# How a Minibinder Meets a Tyrosine Phosphatase Domain

The target is the tyrosine specific protein phosphatases domain-containing protein from Eumalacostraca, possibly just one domain of it. The binder is a minibinder of 78 residues.

Target sequence: MEGVGHIVTLSQEKQPPAGCTERGVHCHLIDVPEFSAPTMAQVDKFIGICEWSHGTGSVVCVHCRMGLGRTGTMLACYLVKYFNKTPQKAIAQIRQLRPYSIETQEQEDAVKDYYEYIRSSLKTNKTNKQSFINRFFCT

Starting binder sequence: MKYEYDSDDKDSGVIAFISDGEIFFPQKLKRVENGKEVFAYVFYRIDKNGEIVEPDVIEVSPSSRALDAAIEYLEKRR

Every structure and binding effect below is computed, not measured, and any of them could be mistaken.

## Strand two and the loop before strand one

The first design takes the starting binder as its parent and carries Phe25His and Gln27Glu, both on the binder's second strand. For this variant, binding to the target probably persists unchanged, according to the prediction, so the parent stays. Phe25 packs on the target's Leu75, Ile94, Leu97 and Arg98. His25 keeps only Leu97 and Arg98, adding a hydrogen bond to Arg98. Gln27 hardly meets Arg98, whereas Glu27 forms a salt bridge with it. Next door, the backbone of Pro26 loses its hydrogen bond to Arg98. The new polar contacts may offset the lost hydrophobic ones.

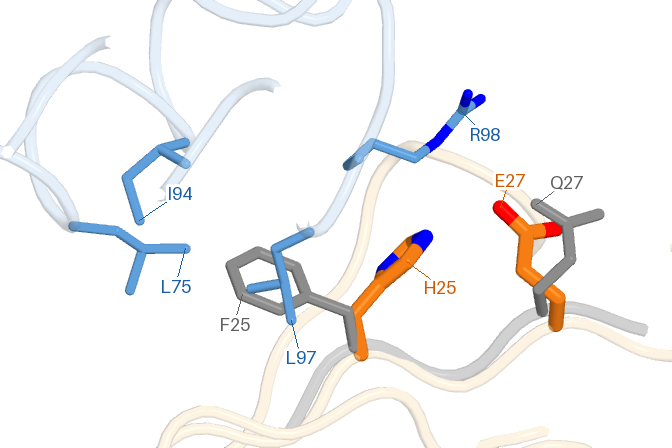
Phe25His and Gln27Glu beside target residues Leu75, Ile94, Leu97 and Arg98; the old side chains are gray, the new ones orange and the target's residues blue. Here and below, any dashes link polar atoms that lie close in one sampled model; the discussion ignores those that don't recur across predictions.

The next design pairs Val14Ser, in the loop before strand one, with Gln27Glu again. With these edits, the binder is predicted to bind the target more tightly, and both carry forward into a new parent. Ser14 keeps its backbone hydrogen bonds with the target's Cys64 and Thr71 and still packs on Cys64, giving up only Val14's contact with Met66. Glu27 again pairs with Arg98, as opposite charges should. Neither edit is tested alone, so the credit stays shared.

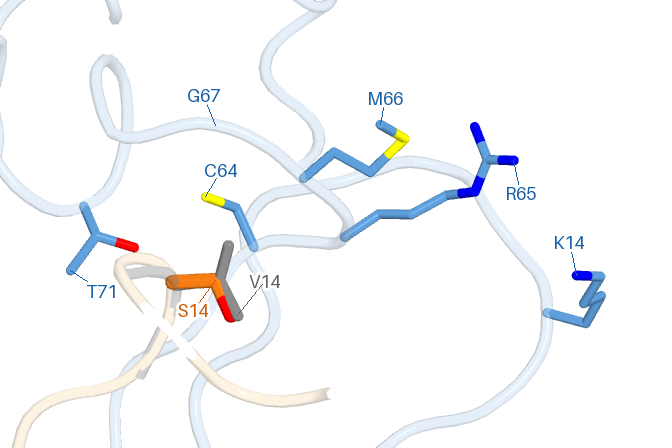
Val14Ser near target residues Cys64, Arg65, Met66, Gly67 and Thr71.

## Strand faces against the target's helices

Ile46Phe and Asp47Val fall side by side on the binder's third strand. This pair is likely a much poorer binder than the parent, by prediction, and is dropped. Phe46 holds Ile46's contacts with the target's Leu79 and Leu97 and adds Gln93. Val47 loses Asp47's faint touch on Phe83. The neighbors suffer more: binder Phe25 leaves Ile94, Tyr44 leaves Leu97, and Gly50 loses a backbone hydrogen bond to Gln93. The larger aromatic ring may be crowding them.

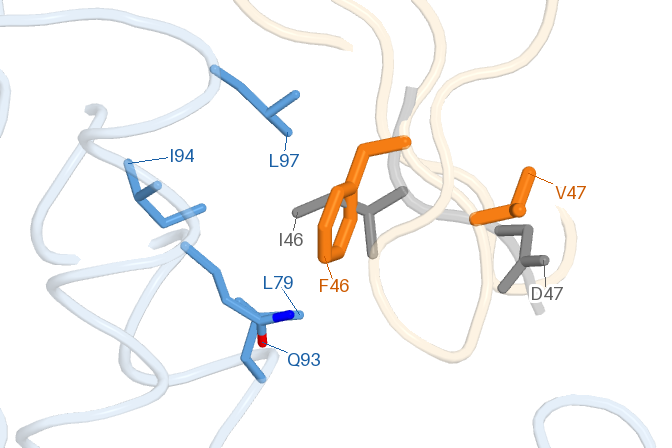
Ile46Phe and Asp47Val near target residues Leu79, Gln93, Ile94 and Leu97.

Ser14Ile in the loop comes with Ile18Asp on strand one. For this variant, binding to the target probably deteriorates, the model suggests, and the parent stands. The whole binder shifts. Ile14 trades Ser14's contacts with Cys64 and Thr71 for packing on His63 and a backbone hydrogen bond to Arg98. Ile18 pairs its backbone with the target's Val60 and packs on Leu75 and Tyr78; Asp18 loses all of that and rests on Val59. A negative charge is probably a poor match for this greasy surface, though the two edits can't be separated.

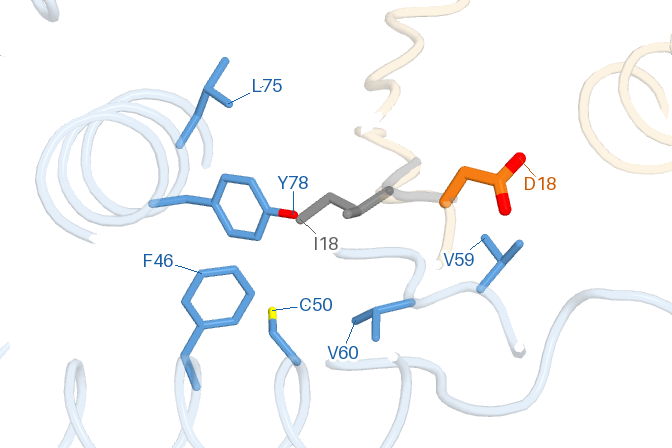
Ile18Asp near target residues Phe46, Cys50, Val59, Val60, Leu75 and Tyr78.

Ile23Phe, on strand two, is joined by Leu67Val on the binder's helix. With these edits, the binder is predicted to bind the target less tightly, so neither is kept. Phe23 retains Ile23's packing on the target's Leu75, Tyr78 and Leu79 and gains Ile94, but binder Phe25 loses Ile94. Val67 swaps Leu67's contacts with Val4 and Pro17 for Met1. One reading is that the larger ring at 23 takes its neighbor's place without adding much.

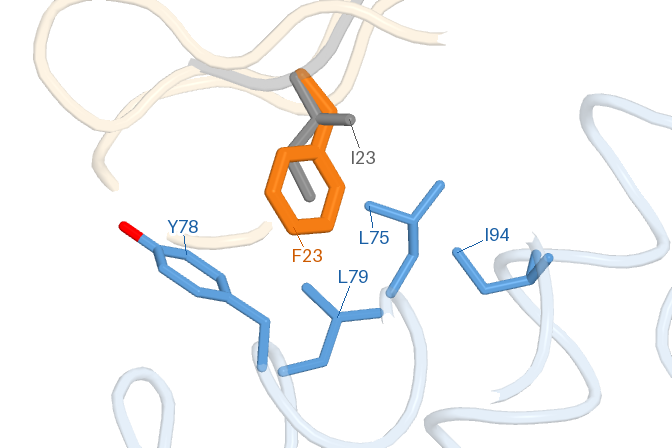
Ile23Phe near target residues Leu75, Tyr78, Leu79 and Ile94.

## Loop, strand and helix edges

The following design has Ile15Gln in the loop before strand one and Glu59Pro on strand four. It is likely on par with the parent, as predicted, and the parent continues. Ile15 packs on the target's Cys61 and His63, and its backbone hydrogen-bonds to Arg98. Gln15 loses the packing but keeps the backbone bond, which may be what matters more here. Residue 59 has no steady contact with the target in either form.

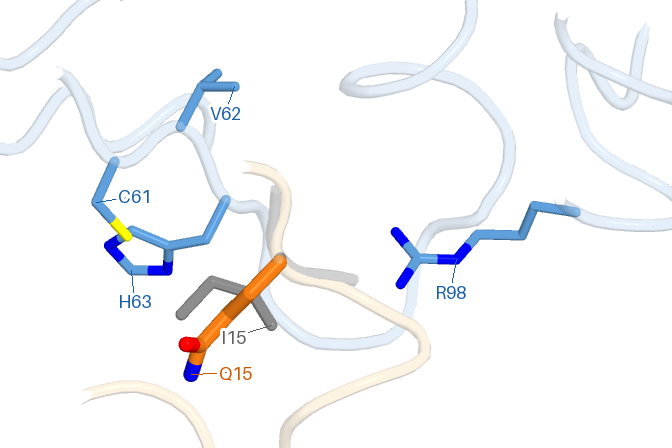
Ile15Gln near target residues Cys61, Val62, His63 and Arg98.

Ile23Arg returns to strand two, with Lys48Glu in a loop. For this variant, predicted binding to the target probably deteriorates by a wide margin, and the parent is retained. Arg23 forms a hydrogen bond with the target's Tyr78 and packs on Tyr78 and Phe83, but it abandons Leu75 and Leu79. Residue 48 merely grazes Phe83 before and after. Placing a positive charge where Ile23 sits among hydrophobic side chains is probably costly.

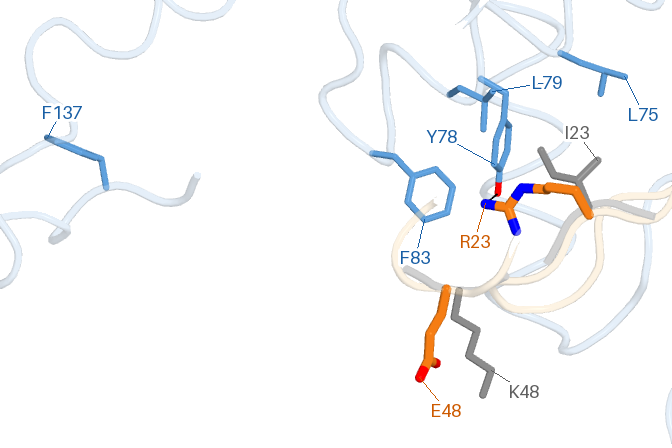
Ile23Arg and Lys48Glu near target residues Leu75, Tyr78, Leu79, Phe83 and Phe137.

Leu67Val appears again, now with Ile71Ser, one turn along the same helix. With these edits, the binder is predicted to bind the target just as tightly, and the parent is unchanged. Val67 keeps the target's Pro17 but loses Val4. Ile71 has only a light touch on Val4, and Ser71 has a similarly light one on Glu2 and Val4. Since Leu67Val costs nothing visible here, the decline seen when it accompanied Ile23Phe more likely traces to residue 23.

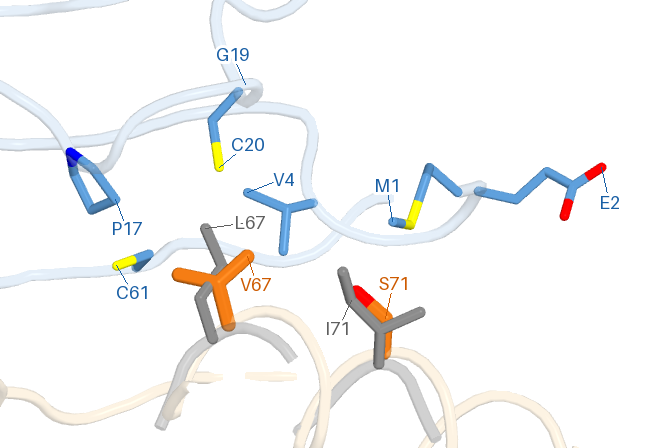
Leu67Val and Ile71Ser near target residues Met1, Glu2, Val4, Pro17, Gly19, Cys20 and Cys61.

Pro26Leu, on strand two, is combined with Lys48Ala in the loop. The result is likely a poorer binder than the parent, by prediction, and is set aside. Pro26 offers a backbone hydrogen bond to the target's Arg98; Leu26 has no steady contact at all. Ala48 still only grazes Phe83. In the loop, Ser14 loses its packing on Cys64 and its hydrogen bond to Thr71. The missing bond at residue 26 may account for part of the decline.

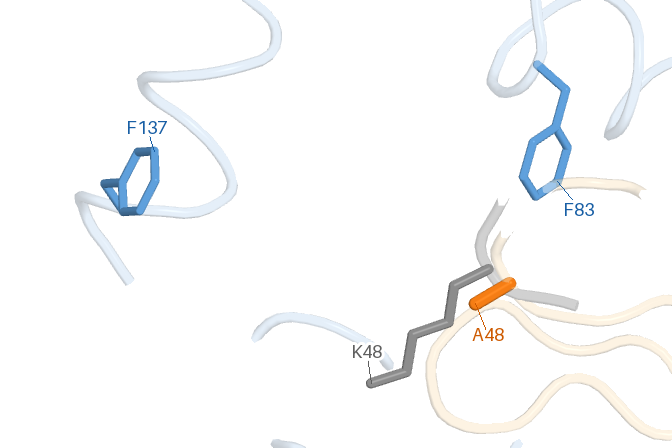
Lys48Ala near target residues Phe83 and Phe137.

Ser14Asp in the loop is tried with Glu75Met, near the end of the helix. For this variant, predicted binding to the target probably persists unchanged, and the parent holds. Asp14 reproduces Ser14's contacts: packing on Cys64 and backbone hydrogen bonds with Cys64 and Thr71. Those bonds belong to the backbone, which may be why the new side chain matters little. Met75 packs on the target's Gly3, where Glu75 just brushes Glu2.

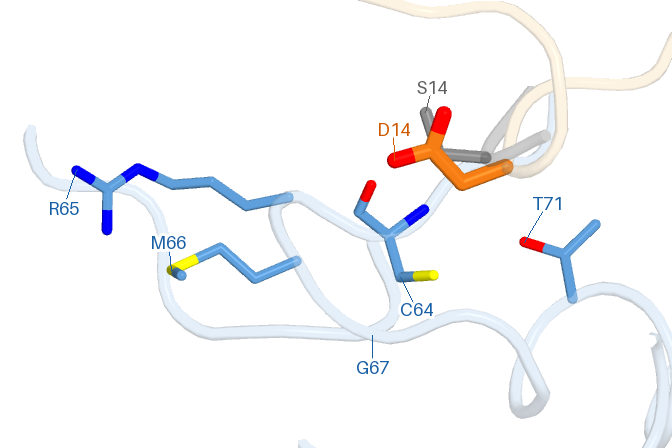
Ser14Asp near target residues Cys64, Arg65, Met66, Gly67 and Thr71.

## The core of strand one and the loop at residue 52

Ile18Met, in the middle of strand one, comes with Asp47Tyr on strand three. With these edits, the binder is predicted to bind the target less tightly, and the parent remains. Met18 keeps every contact of Ile18 and adds the target's Phe46, Val60 and Val62. Tyr47, like Asp47, hardly meets Phe83. Around them, however, binder Ser19 leaves Val59, Ile23 leaves Leu75 and Ile46 leaves Leu79. The longer side chain may be disturbing its neighbors, so more contacts at one residue need not mean a better interface.

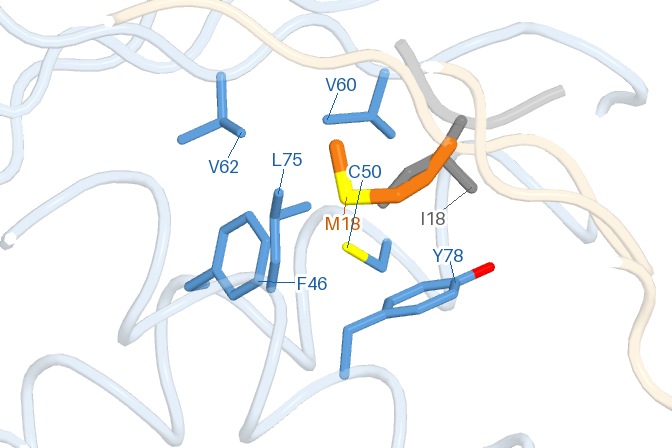
Ile18Met near target residues Phe46, Cys50, Val60, Val62, Leu75 and Tyr78.

Gly21Ile, in the turn between strands one and two, accompanies Ile52Gln in a later loop. This is likely a poorer binder than the parent, the model says, so the parent carries on. Ile52 packs on the target's Gln93, Gln96 and Leu97; Gln52 keeps only Leu97. Gly21's faint contact with Tyr78 and Phe83 vanishes in Ile21. Binder Tyr44 also loses Leu97. The polar Gln52 probably covers Leu97 less well than isoleucine does.

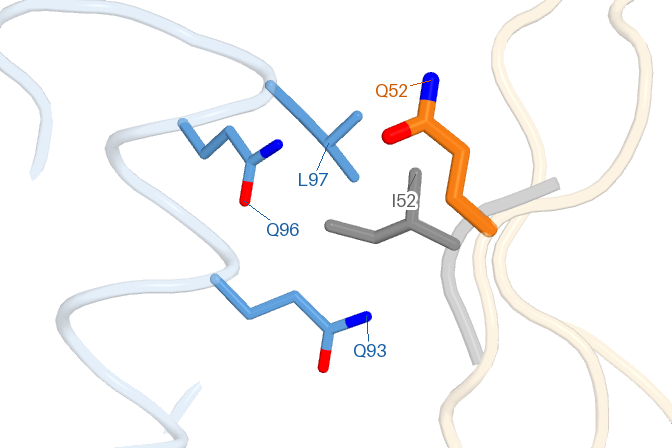
Ile52Gln near target residues Gln93, Gln96 and Leu97.

Glu27Ile on strand two is paired with Ile52Lys. For this variant, predicted binding to the target probably deteriorates, and the parent is kept. Ile27 packs on the target's Arg98 but has no charge to answer it, so the salt bridge disappears, a likely loss. Lys52, like Gln52, holds on to Leu97 alone. The backbone of binder Ile15 also loses its hydrogen bond to Arg98.

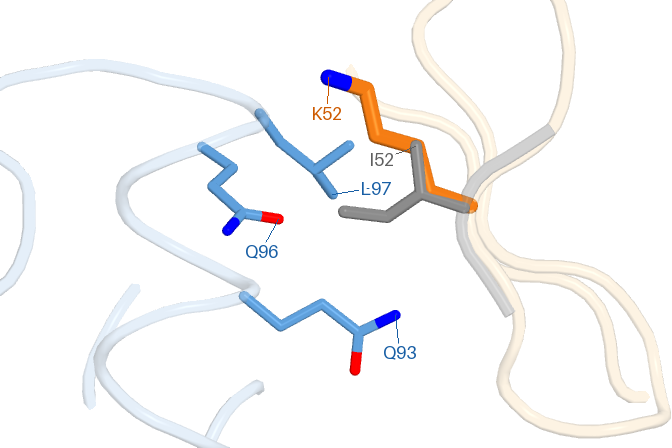
Ile52Lys near target residues Gln93, Gln96 and Leu97.

Pro26Lys, on strand two, comes with Glu75Asp on the helix. With these edits, the binder is predicted to bind the target less tightly, and the parent survives. Lys26, like Leu26, loses the backbone hydrogen bond to the target's Arg98, suggesting that proline helps hold this stretch in place. Ser14 also loses its contacts with Cys64 and Thr71. Asp75 grazes Met1, much as Glu75 grazes Glu2.

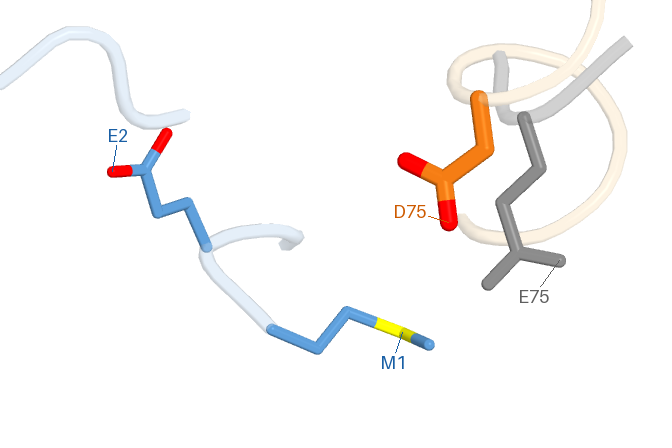
Glu75Asp near target residues Met1 and Glu2.

## The loop near His63

Ser12Pro, at the start of the contact loop, is joined by Glu72Lys on the helix. The pair is likely a better binder than the parent, by prediction, and both edits carry forward into a new parent. Ser12 has no steady contact, while Pro12 packs on the target's His63. Ser14 rearranges: it gives up its packing on Cys64 and its backbone bonds with Cys64 and Thr71, then packs on Leu68 and Thr71 and forms a backbone hydrogen bond to Arg98. Proline's stiffness may favor this loop shape. Residue 72 has no steady contact in either form, so its share is unclear.

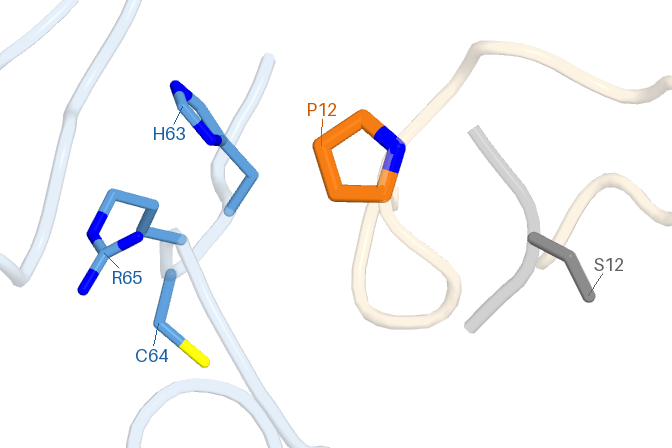
Ser12Pro near target residues His63, Cys64 and Arg65, with the old binder laid onto the new pose.

## Across the sheet and the helix

Ser19Met ends strand one, and Asp20Leu follows it in the turn. For this variant, predicted binding to the target probably deteriorates sharply, and the new parent stays. Met19 packs on the target's Val59 just as Ser19 does, and Leu20 only brushes His54 and Gly57. Farther off, Ser14 loses Leu68, Thr71 and its bond to Arg98. The contacts at the edited residues don't explain so large a drop.

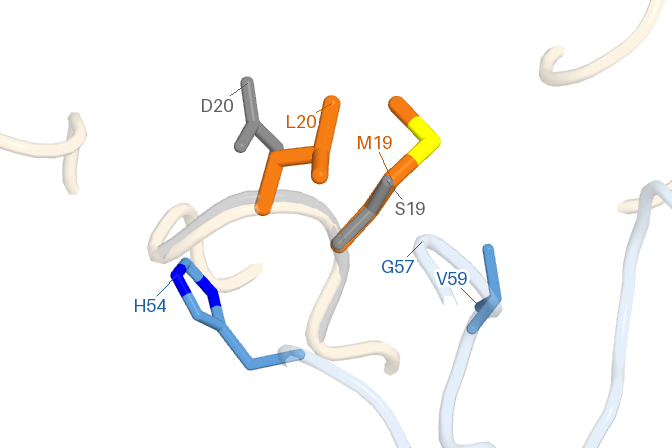
Ser19Met and Asp20Leu near target residues His54, Gly57 and Val59.

Ile23Val, on strand two, comes with Ile52Glu in the loop. With these edits, the binder is predicted to bind the target far less tightly, so the parent is kept. Val23 reaches Tyr78 but no longer Leu75 or Leu79, probably because it is shorter. Glu52 retains all of Ile52's contacts, with Gln93, Gln96 and Leu97. Gly13 and Ser14 both lose their backbone hydrogen bonds to Arg98.

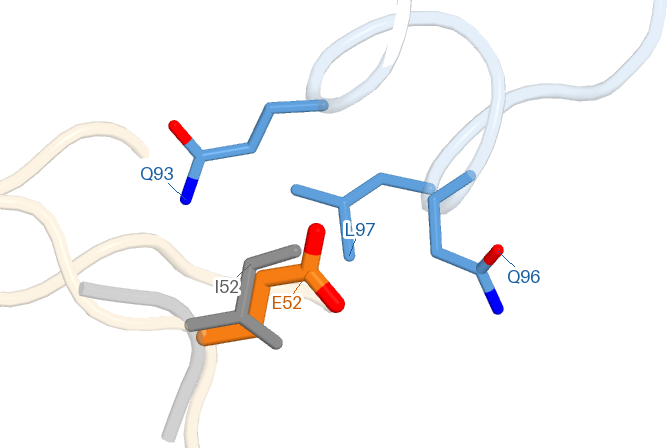
Ile52Glu near target residues Gln93, Gln96 and Leu97.

Gly13Trp, in the contact loop, is combined with Phe17Met on strand one. This is likely a poorer binder than the parent, by prediction, and is not adopted. Trp13 packs on the target's Pro16, Pro17 and His63 but loses Gly13's backbone hydrogen bond to Arg98. Met17 keeps Phe17's packing on Val59 and Cys61. Ser14 loses Leu68 and Thr71. The bulk of tryptophan may be upsetting the loop.

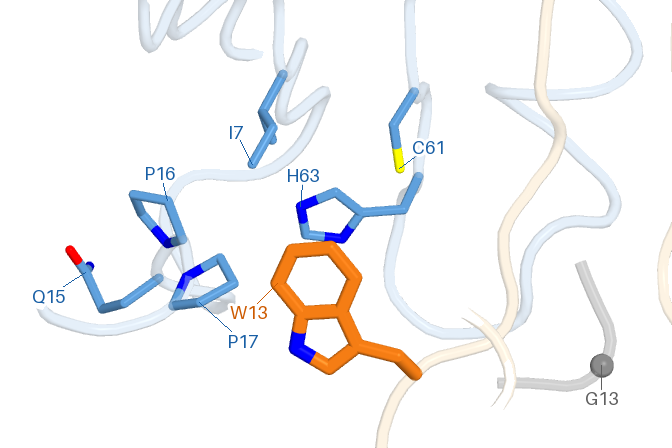
Gly13Trp near target residues Ile7, Gln15, Pro16, Pro17, Cys61 and His63, with the old binder laid onto the new pose.

Glu27Asp, on strand two, is paired with Leu67Ser on the helix. For this variant, predicted binding to the target probably deteriorates markedly, and the parent stays. Asp27 has the same charge as Glu27 but hardly touches Arg98, perhaps because it is shorter. Ser67 loses Leu67's packing on the target's Val4 and Gly19. Ser14 returns to Cys64 and gives up Leu68, Thr71 and Arg98. The two edits can't be told apart.

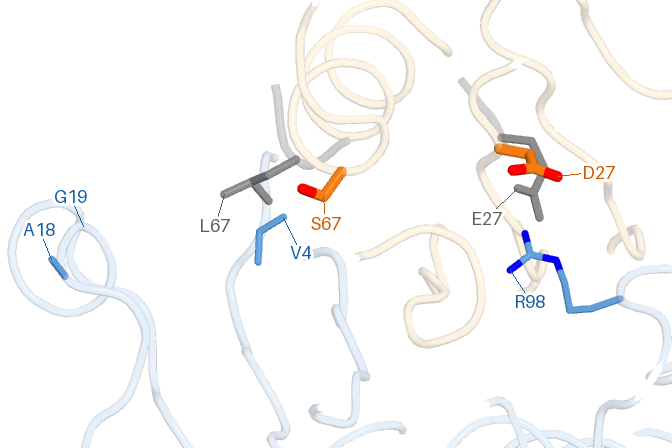
Leu67Ser and Glu27Asp near target residues Val4, Ala18, Gly19 and Arg98.

The overall best is therefore the design that introduced Ser12Pro and Glu72Lys on top of Val14Ser and Gln27Glu. It is predicted to bind far better than the starting binder.

Final binder sequence: MKYEYDSDDKDPGSIAFISDGEIFFPEKLKRVENGKEVFAYVFYRIDKNGEIVEPDVIEVSPSSRALDAAIKYLEKRR

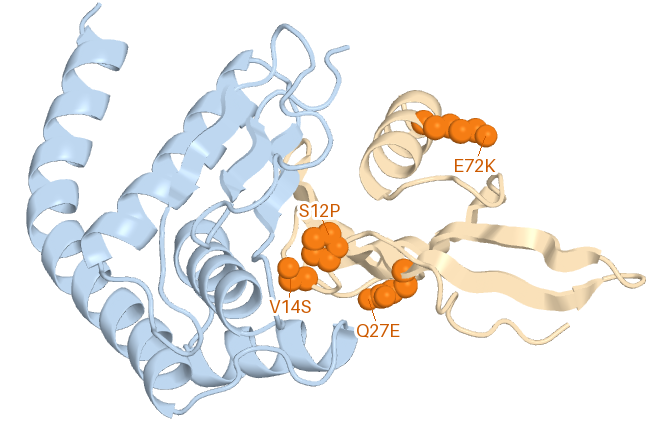
The whole final complex, with the target pale blue, the binder pale orange and the side chains that differ from the start as orange spheres.

## What this target wants from a binder

The predictions favor a hydrophobic sheet face with closely fitted side chains. Isoleucine at 23 meets the target's Leu75, Tyr78 and Leu79, and phenylalanine, arginine and valine there all belong to weaker predicted designs. Isoleucine also looks best at 18 and 46, although every replacement was tested alongside another edit. At 52, glutamine, lysine and glutamate all accompany declines, but glutamate keeps the contacts, so the case for isoleucine is less certain.

Around the target's Arg98, the predictions favor glutamate at 27, long enough and negatively charged, beside proline at 26. Phe25 supplies packing, yet histidine came out level when Glu27 arrived with it.

In the loop, Pro12, Gly13 and Ser14 make up the favored set. Position 14 also accepts aspartate, and position 15 seems to tolerate glutamine. On the helix, valine at 67 and serine at 71 look acceptable together, while serine at 67 appears only in a design with a large predicted loss.

What to avoid, on these predictions, is charge against the patch at Leu75, Tyr78 and Leu79, and extra bulk where strand residues already fit. A new contact is not enough if its neighbors lose theirs. One spot remains untested: binder Asp68 lies close to the target's Glu22, and like charges repel.